# Editing a minibinder against a bacterial DksA C4-type domain-containing protein

The starting design was a 93-residue minibinder modelled against a bacterial DksA C4-type domain-containing protein. All structures and binding outcomes here were predicted by computer, not measured.

Target sequence: MMIELWFPPKTRPSFVLVDEDGNDEVGAELTDAEVYCDLCNADIPLRPVPVVSGYALCLECLPKIEPKWERQVTPLLKLIWQTQMASE

Starting design: QIPIPKLINKQDSIIIDYDKNGEFIVILRLGKIVLYLYGIYDKKTEEAEIISIYLYDGKKYLKFTGPEEFIKILKKKFIDLILKMVKSLYKNQ

A model of the two together, with the target as the first chain:
């Protein structure tokens, strides 16, 4: 099963690559802004954006396609936010 | 009616692909750099472990094995986050 979480660079968690000299490197570029739910066509305000099986979906629509998707995605978002908040 | 998936420009992302046998791949897209983290989840112990990481920089792949090599590419706190995410997916399967 495949779950994707899309980050806009300015708001994504601090994922930092370390180069071969041990210096931090962040190789991120972002465009854009609005992502619309593939089921209801409403703007998805949530970040990172959940994408499951190729569908970008809001949390209300995730369970309409597959009931367990919201249950799987919600803990992942919390883990990301907890890590971001704890670090800085 | 189920919507057709849209073609999407490359976005920075975390992709987790996992199966019932406990084999998983985590793909981190970070601009032009892509990390492929291969690992195994043990259902009995409920532990996840990364076996190898491949770094793709747009031209070549570099392979890293073992925890001492993994921290050269990715801070330990993010390795720990990834393992927590994988364990959560297996527990909520």
């Amino acid at each position: 099963m495949m779950i994707e979480l899309w980050f806009p660079p300015k708001t994504r968690p601090s994922f930092v690559l370390v180069d071969e000299d041990g210096n931090d490197e962040v190789g991120a570029e972002l465009t854009d802004a609005e992502v619309y739910c593939d089921l209801c066509n409403a703007d998805i305000p949530l970040r990172p954006v959940p994408v499951v099986s190729g569908y970008a979906l809001c949390l209300e629509c995730l369970p309409k396609i597959e009931p367990k998707w919201e249950r799987q995605v919600t803990p992942l978002l919390k883990l990301i936010w907890q890590t971001q908040m704890a670090s800085e | 009616q189920i919507p057709i998936p849209k073609l999407i420009n490359k976005q920075d992302s975390i992709i987790i692909d996992y199966d019932k046998n406990g084999e998983f791949i985590v793909i981190l897209r970070l601009g032009k750099i892509v990390l492929y983290l291969y690992g195994i989840y043990d259902k009995k112990t409920e532990e996840a472990e990364i076996i190898s990481i491949y770094l793709y920089d747009g031209k070549k792949y570099l392979k890293f094995t073992g925890p001492e090599e993994f921290i050269k590419i990715l801070k330990k706190k993010f390795i720990d986050l990834i393992l927590k995410m994988v364990k959560s997916l297996y527990k909520n399967q």

The binder's first strand, from Asp12 to Tyr18, paired through backbone hydrogen bonds with the target's strand from Met1 to Phe7. Its second helix lay against a helical face of the target that included Gln72, Leu76, Leu79, Ile80 and Thr83. Other contacts reached target Phe15, Leu17 and Val18. Each mutant was made from, and compared with, the best design so far, called the working design.

## D12Y, I16V, I73V and L89H

Binder Asp12 paired with target Phe7 and formed a salt bridge with target Arg12. The binder's Ile16 and Ile73 made backbone hydrogen bonds to target Ile3 and Val18, respectively, and its Leu89 rested on target Ile3, Gln72 and Leu76.

These edits hurt predicted binding badly, leaving no reliable placement. Losing the salt bridge or putting polar histidine among nonpolar neighbours may have contributed.

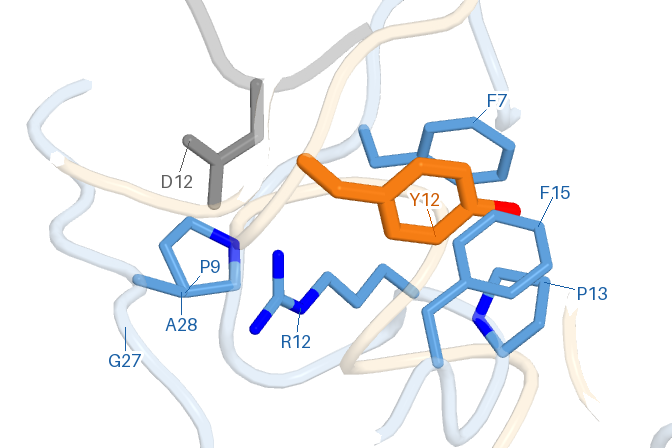
D12Y near target Phe7 and Arg12, overlaid on the earlier pose, with the old side chain gray, the new one orange and target residues blue. Dashes in these pictures mark polar contacts in a single prediction; the text follows the consensus of the predictions, so the two can differ.

## I16V and D17N

Binder Ile16 paired with target Ile3, while binder Asp17 grazed target Met1 and Met2.

In the computational screen, this mutant was predicted to bind far more weakly and had no dependable pose. It removed only a methyl group and a charge, and the contacts did not explain the loss.

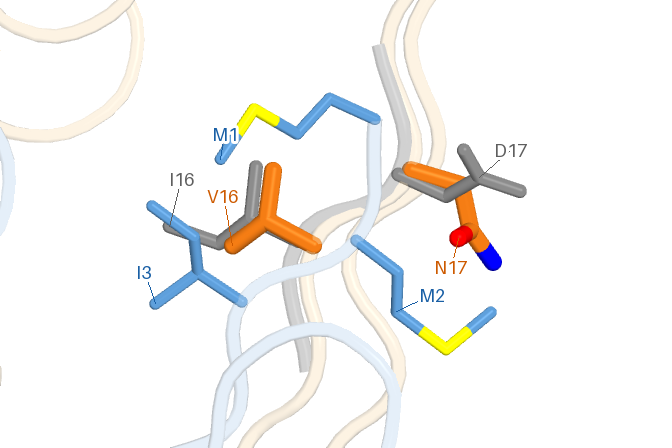
I16V and D17N beside target Met1, Met2 and Ile3, overlaid on the earlier pose.

## I8A, I16T, K72R and K75A

Binder Ile8 had no lasting target contact, and Ile16 paired with target Ile3. Binder Lys72 and Lys75 brushed target Val18, with Lys75 also near target Val16.

According to the prediction, these edits made the binder much worse at holding the target. No credible pose emerged. Threonine's hydroxyl may have suited the pairing strand poorly, though it was not tested alone.

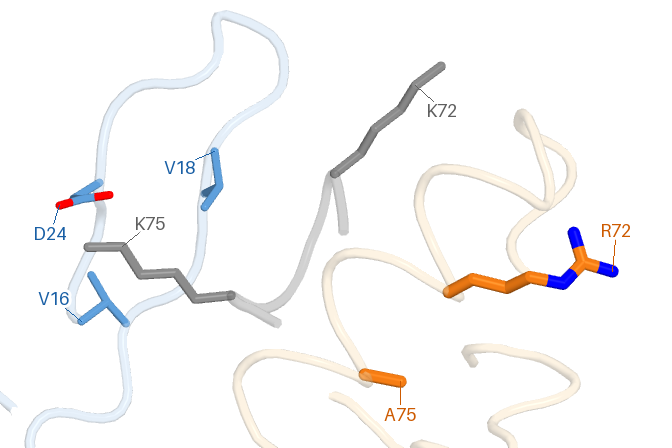
K75A and K72R near target Val16, Val18 and Asp24, overlaid on the earlier pose.

## F78I

Binder Phe78, in the second helix, lay against target Phe15.

With F78I in place, the binder was predicted to fall far short of the working design and could not be placed reliably. The ring may have supported that aromatic contact or the binder's own fold in a way isoleucine could not.

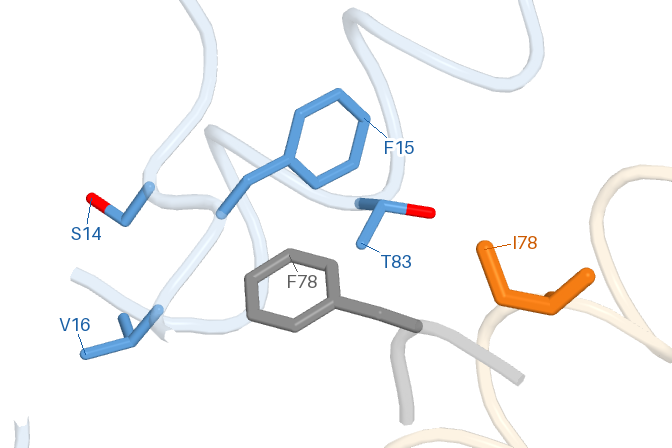
F78I near target Phe15 and Thr83, overlaid on the earlier pose.

## P3G, D17M, Y18F and I73W

Binder Tyr18 paired with and leaned on target Met1, and hydrogen-bonded to target Gln72. The binder's Pro3 made no stable contact, its Asp17 grazed target Met1 and Met2, and its Ile73 bonded to the backbone of target Val18.

The edits sharply reduced predicted binding, and the pose was uncertain. Loss of the tyrosine hydroxyl and the bulk of tryptophan were both plausible causes.

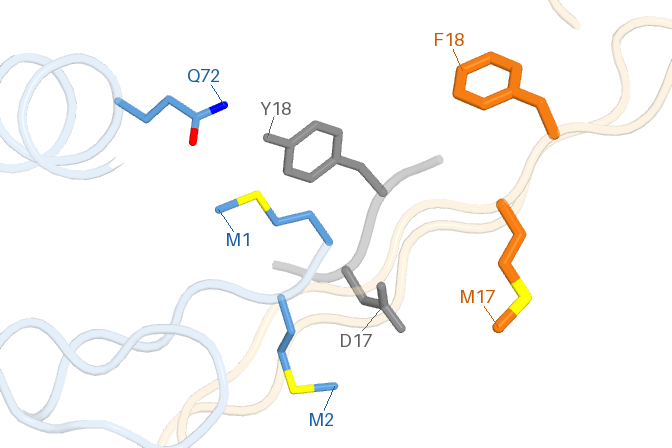
Y18F and D17M near target Met1, Met2 and Gln72, overlaid on the earlier pose.

## I33E

Binder Ile33, in the third strand, touched target Leu17.

The screen predicted stronger binding, and this mutant became the working design. Glu33 made no persistent target contact, so no new interaction explained the gain. The nonpolar contact was apparently dispensable.

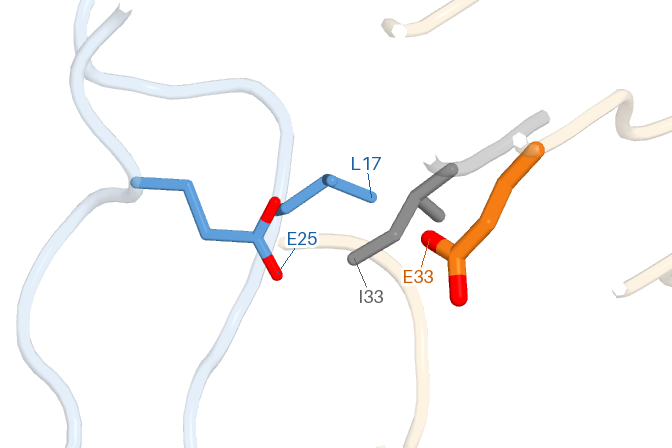
I33E with target Leu17 and Glu25.

## Q11P, K77N, L81M and S88I

Binder Gln11 brushed target Trp6, and binder Lys77 rested on target Thr83. The binder's Leu81 met target Phe15, Leu79, Ile80 and Thr83, while its Ser88 only skimmed target Pro75, Leu76 and Leu79.

By the prediction, this mutant held the target better, and all four edits were carried forward. The pose shifted. Binder Pro11 grazed target Phe7, Asn77 lost contact, and Met81 kept its neighbours except target Phe15. Binder Ile88 settled onto target Pro75 and Leu76, and binder Ser13 reached target Glu4. Covering a nonpolar patch with isoleucine may have helped, but no edit was isolated.

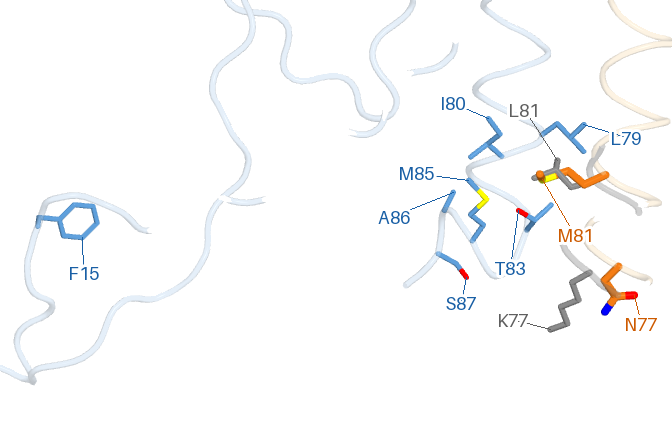
L81M and K77N near target Phe15, Leu79, Ile80 and Thr83.

## D12N, D17Q, Y18A and N92H

In the working design, Asp12 paired with target Phe7, Asp17 touched target Met2, and Tyr18 engaged target Met1 and Gln72. Binder Asn92 skimmed target Lys68, Arg71 and Gln72.

With these edits, predicted binding fell well below the working design's. Binder Asn12 and Gln17 kept the old contacts, and His92 engaged target Arg71 and Gln72. Binder Ala18 retained only its backbone bond, making the missing tyrosine side chain a likely contributor.

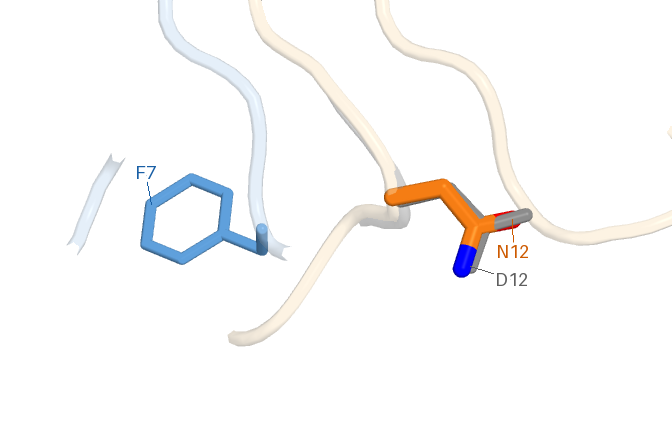
D12N beside target Phe7.

## L89F

Binder Leu89 lay on target Gln72 and Leu76, and its backbone hydrogen-bonded to that glutamine.

This edit greatly harmed predicted binding. Yet binder Phe89 kept those contacts and added target Ile3, while binder Ser13 gained a hydrogen bond to target Glu4. The contacts did not account for the drop, though the ring may have crowded the site.

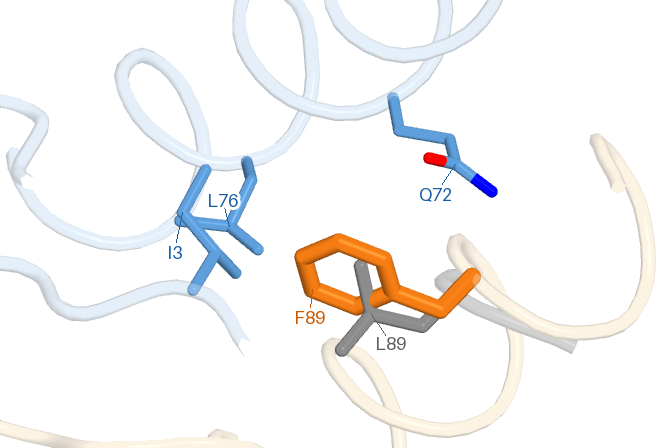
L89F with target Ile3, Gln72 and Leu76.

## I16A

Binder Ile16 paired with target Ile3 through its backbone.

The screen predicted much weaker binding, with no trustworthy pose. Alanine can make the same backbone bond, but it favors strands less and probably left too little nonpolar bulk.

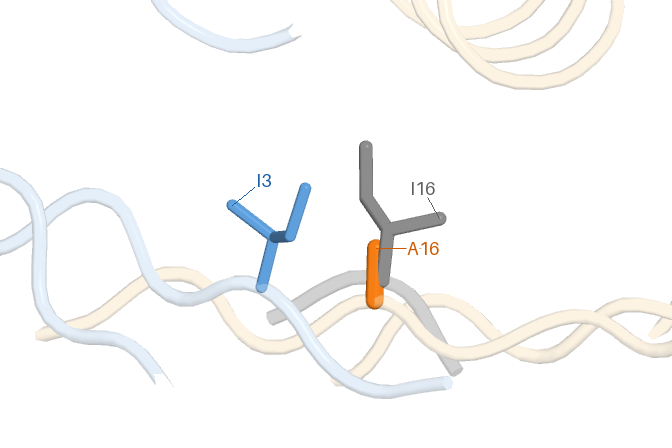
I16A beside target Ile3, overlaid on the earlier pose.

## P11W, S13Q, I14V and M81I

Binder Pro11 grazed target Phe7, and Ser13 touched target Glu4 and Trp6. Binder Ile14 paired with target Leu5 and rested on target Phe7, while binder Met81 covered target Leu79, Ile80 and Thr83.

The prediction had this mutant holding the target far less well. Binder Trp11 still only grazed target Phe7, and Gln13 hydrogen-bonded to target Glu4 but left Trp6. Binder Val14 lost target Phe7, and Ile81 kept only target Thr83. Binder Ile88 and Leu89 rearranged their contacts too. Thinner nonpolar packing may have outweighed the new bond.

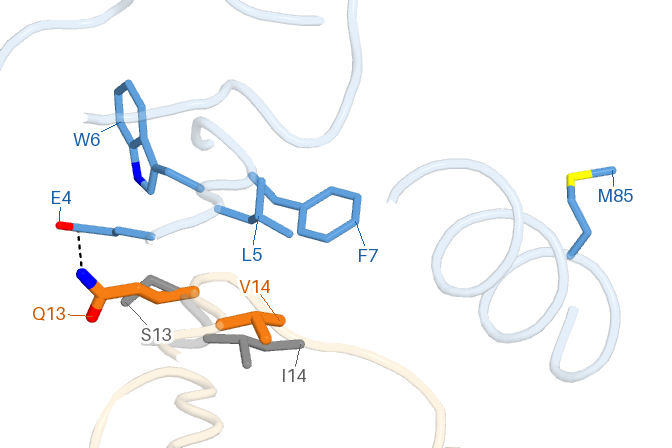
I14V and S13Q along target Glu4, Leu5, Trp6 and Phe7.

## I14F, K84F, N92Y and Q93S

Binder Ile14 engaged target Leu5 and Phe7, and binder Lys84 lay on target Leu79. The binder's Asn92 and Gln93 sat loosely near target Lys68 and Gln72.

Carrying these edits, the binder was predicted to trail the working design by a wide margin, without a convincing pose. Any of the added rings could have been too bulky.

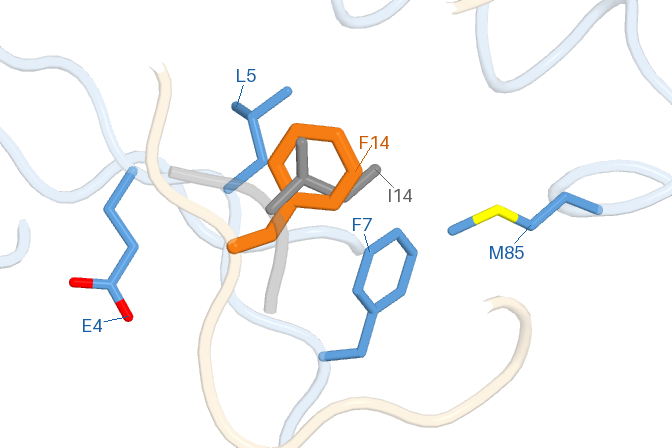
I14F near target Leu5 and Phe7, overlaid on the earlier pose.

## I16V

Binder Ile16 again started out paired with target Ile3.

The edit left predicted binding about the same and was not kept. Binder Val16 preserved the backbone bond, and being branched and nonpolar probably made it an adequate substitute. The earlier losses involving I16V may therefore have come from the accompanying edits or the older background.

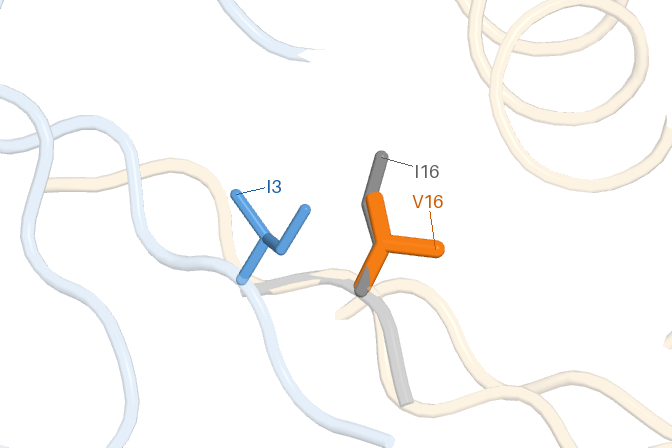
I16V beside target Ile3.

## I16E

Binder Ile16 held the middle of the strand pairing, opposite target Ile3.

In the screen, glutamate was predicted to weaken binding severely, and no reliable pose remained. A charge was probably costly in these nonpolar surroundings.

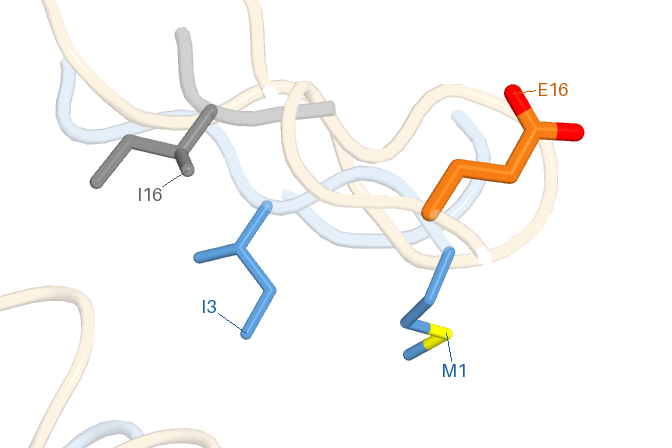
I16E near target Met1 and Ile3, overlaid on the earlier pose.

## I14R

Binder Ile14 paired with target Leu5 and leaned on target Phe7.

According to the prediction, arginine left the binder far worse at holding the target, with its placement uncertain. A long, charged side chain likely fitted poorly against these hydrophobic residues.

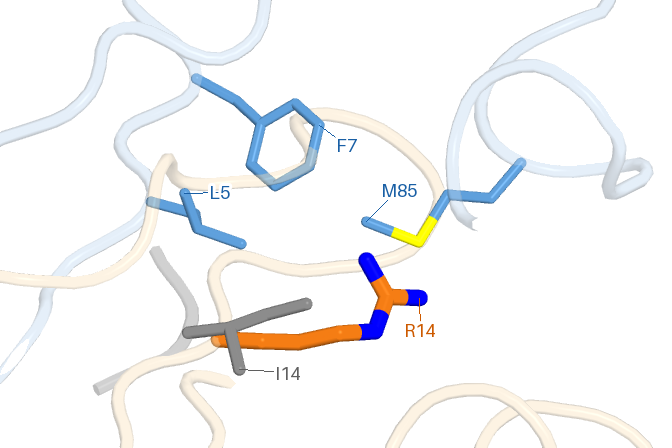
I14R near target Leu5 and Phe7, overlaid on the earlier pose.

## L7V and I16L

Binder Leu7, in a loop, had no consistent target contact, and binder Ile16 paired with target Ile3.

With both edits in place, the binder was predicted to outbind the working design, which it replaced. Binder Val7 stayed clear of the target, while Leu16 kept the pairing and reached target Leu76. Binder Ile88 gained target Gln72 and Asn92 settled on target Arg71, but Met81 lost target Ile80 and Leu89 lost target Leu76. Leucine branches farther from the backbone, which may have helped it reach the helix, though L7V could also have contributed.

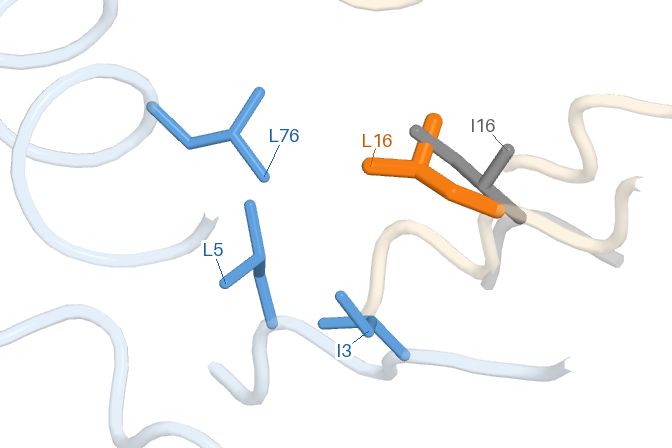
I16L with target Ile3, Leu5 and Leu76.

## D17K, M85Y, I88M and N92Y

Binder Asp17 touched target Met2, and binder Met85 covered target Leu76, Leu79 and Ile80. The binder's Ile88 met target Gln72, Pro75 and Leu76, and its Asn92 met target Arg71 and Gln72.

These edits did heavy damage to predicted binding and gave no dependable pose. Tyrosine may have overfilled the site of binder Met85, but the charge reversal and the other edits could not be excluded.

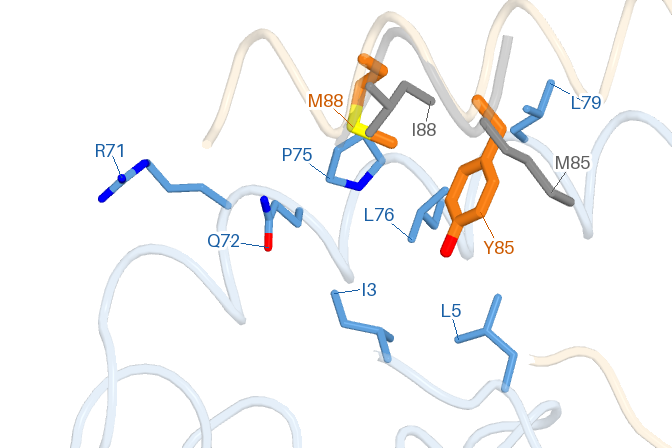
M85Y and I88M near target Gln72, Pro75, Leu76 and Leu79, overlaid on the earlier pose.

## Y18I

Binder Tyr18 paired with and rested on target Met1, and hydrogen-bonded to target Gln72.

The screen predicted a large loss of binding. Binder Ile18 kept only the backbone bond, and the pose shifted. New contacts appeared, including a salt bridge from binder Asp12 to target Arg12, but binder Leu16 left target Leu76 and Ser13 left target Glu4. Tyrosine had probably braced the binder by linking the target's strand and helix.

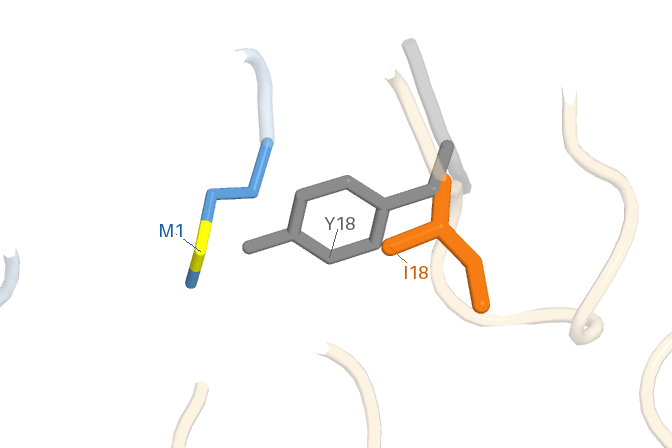
Y18I near target Met1, with the old binder overlaid on the new pose.

## The final design

The best design overall carried L7V, Q11P, I16L, I33E, K77N, L81M and S88I. It had a confidently modelled interface and was predicted to bind far better than the starting design.

Final design: QIPIPKVINKPDSIILDYDKNGEFIVILRLGKEVLYLYGIYDKKTEEAEIISIYLYDGKKYLKFTGPEEFIKILKKNFIDMILKMVKILYKNQ

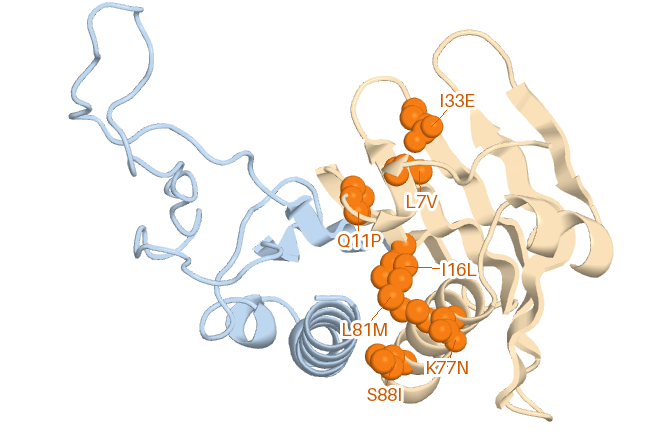
The final complex, with the target pale blue, the binder pale orange and side chains changed from the start as orange spheres.

## What the predictions favor

The predictions favored a binder strand paired with target Met1 to Phe7 through positions 12, 14, 16 and 18. Binder position 14 suited isoleucine against target Phe7. Position 16 needed a medium-sized nonpolar side chain: isoleucine and valine were comparable, and leucine reached target Leu76 in the best design. Position 18 favored tyrosine, which both packed against target Met1 and hydrogen-bonded to target Gln72.

Against the target's helical face, the favored binder used nonpolar, nonaromatic side chains at Met81, Met85, Ile88 and Leu89, flanked by Lys84 and Asn92. Binder Phe78 mattered in the starting design, whereas position 33 did better with glutamate than with its original nonpolar contact.

The predictions argued against arginine at binder position 14, alanine or glutamate at 16, replacing Tyr18, and phenylalanine at 89. Added contacts alone were a poor guide to better predicted binding.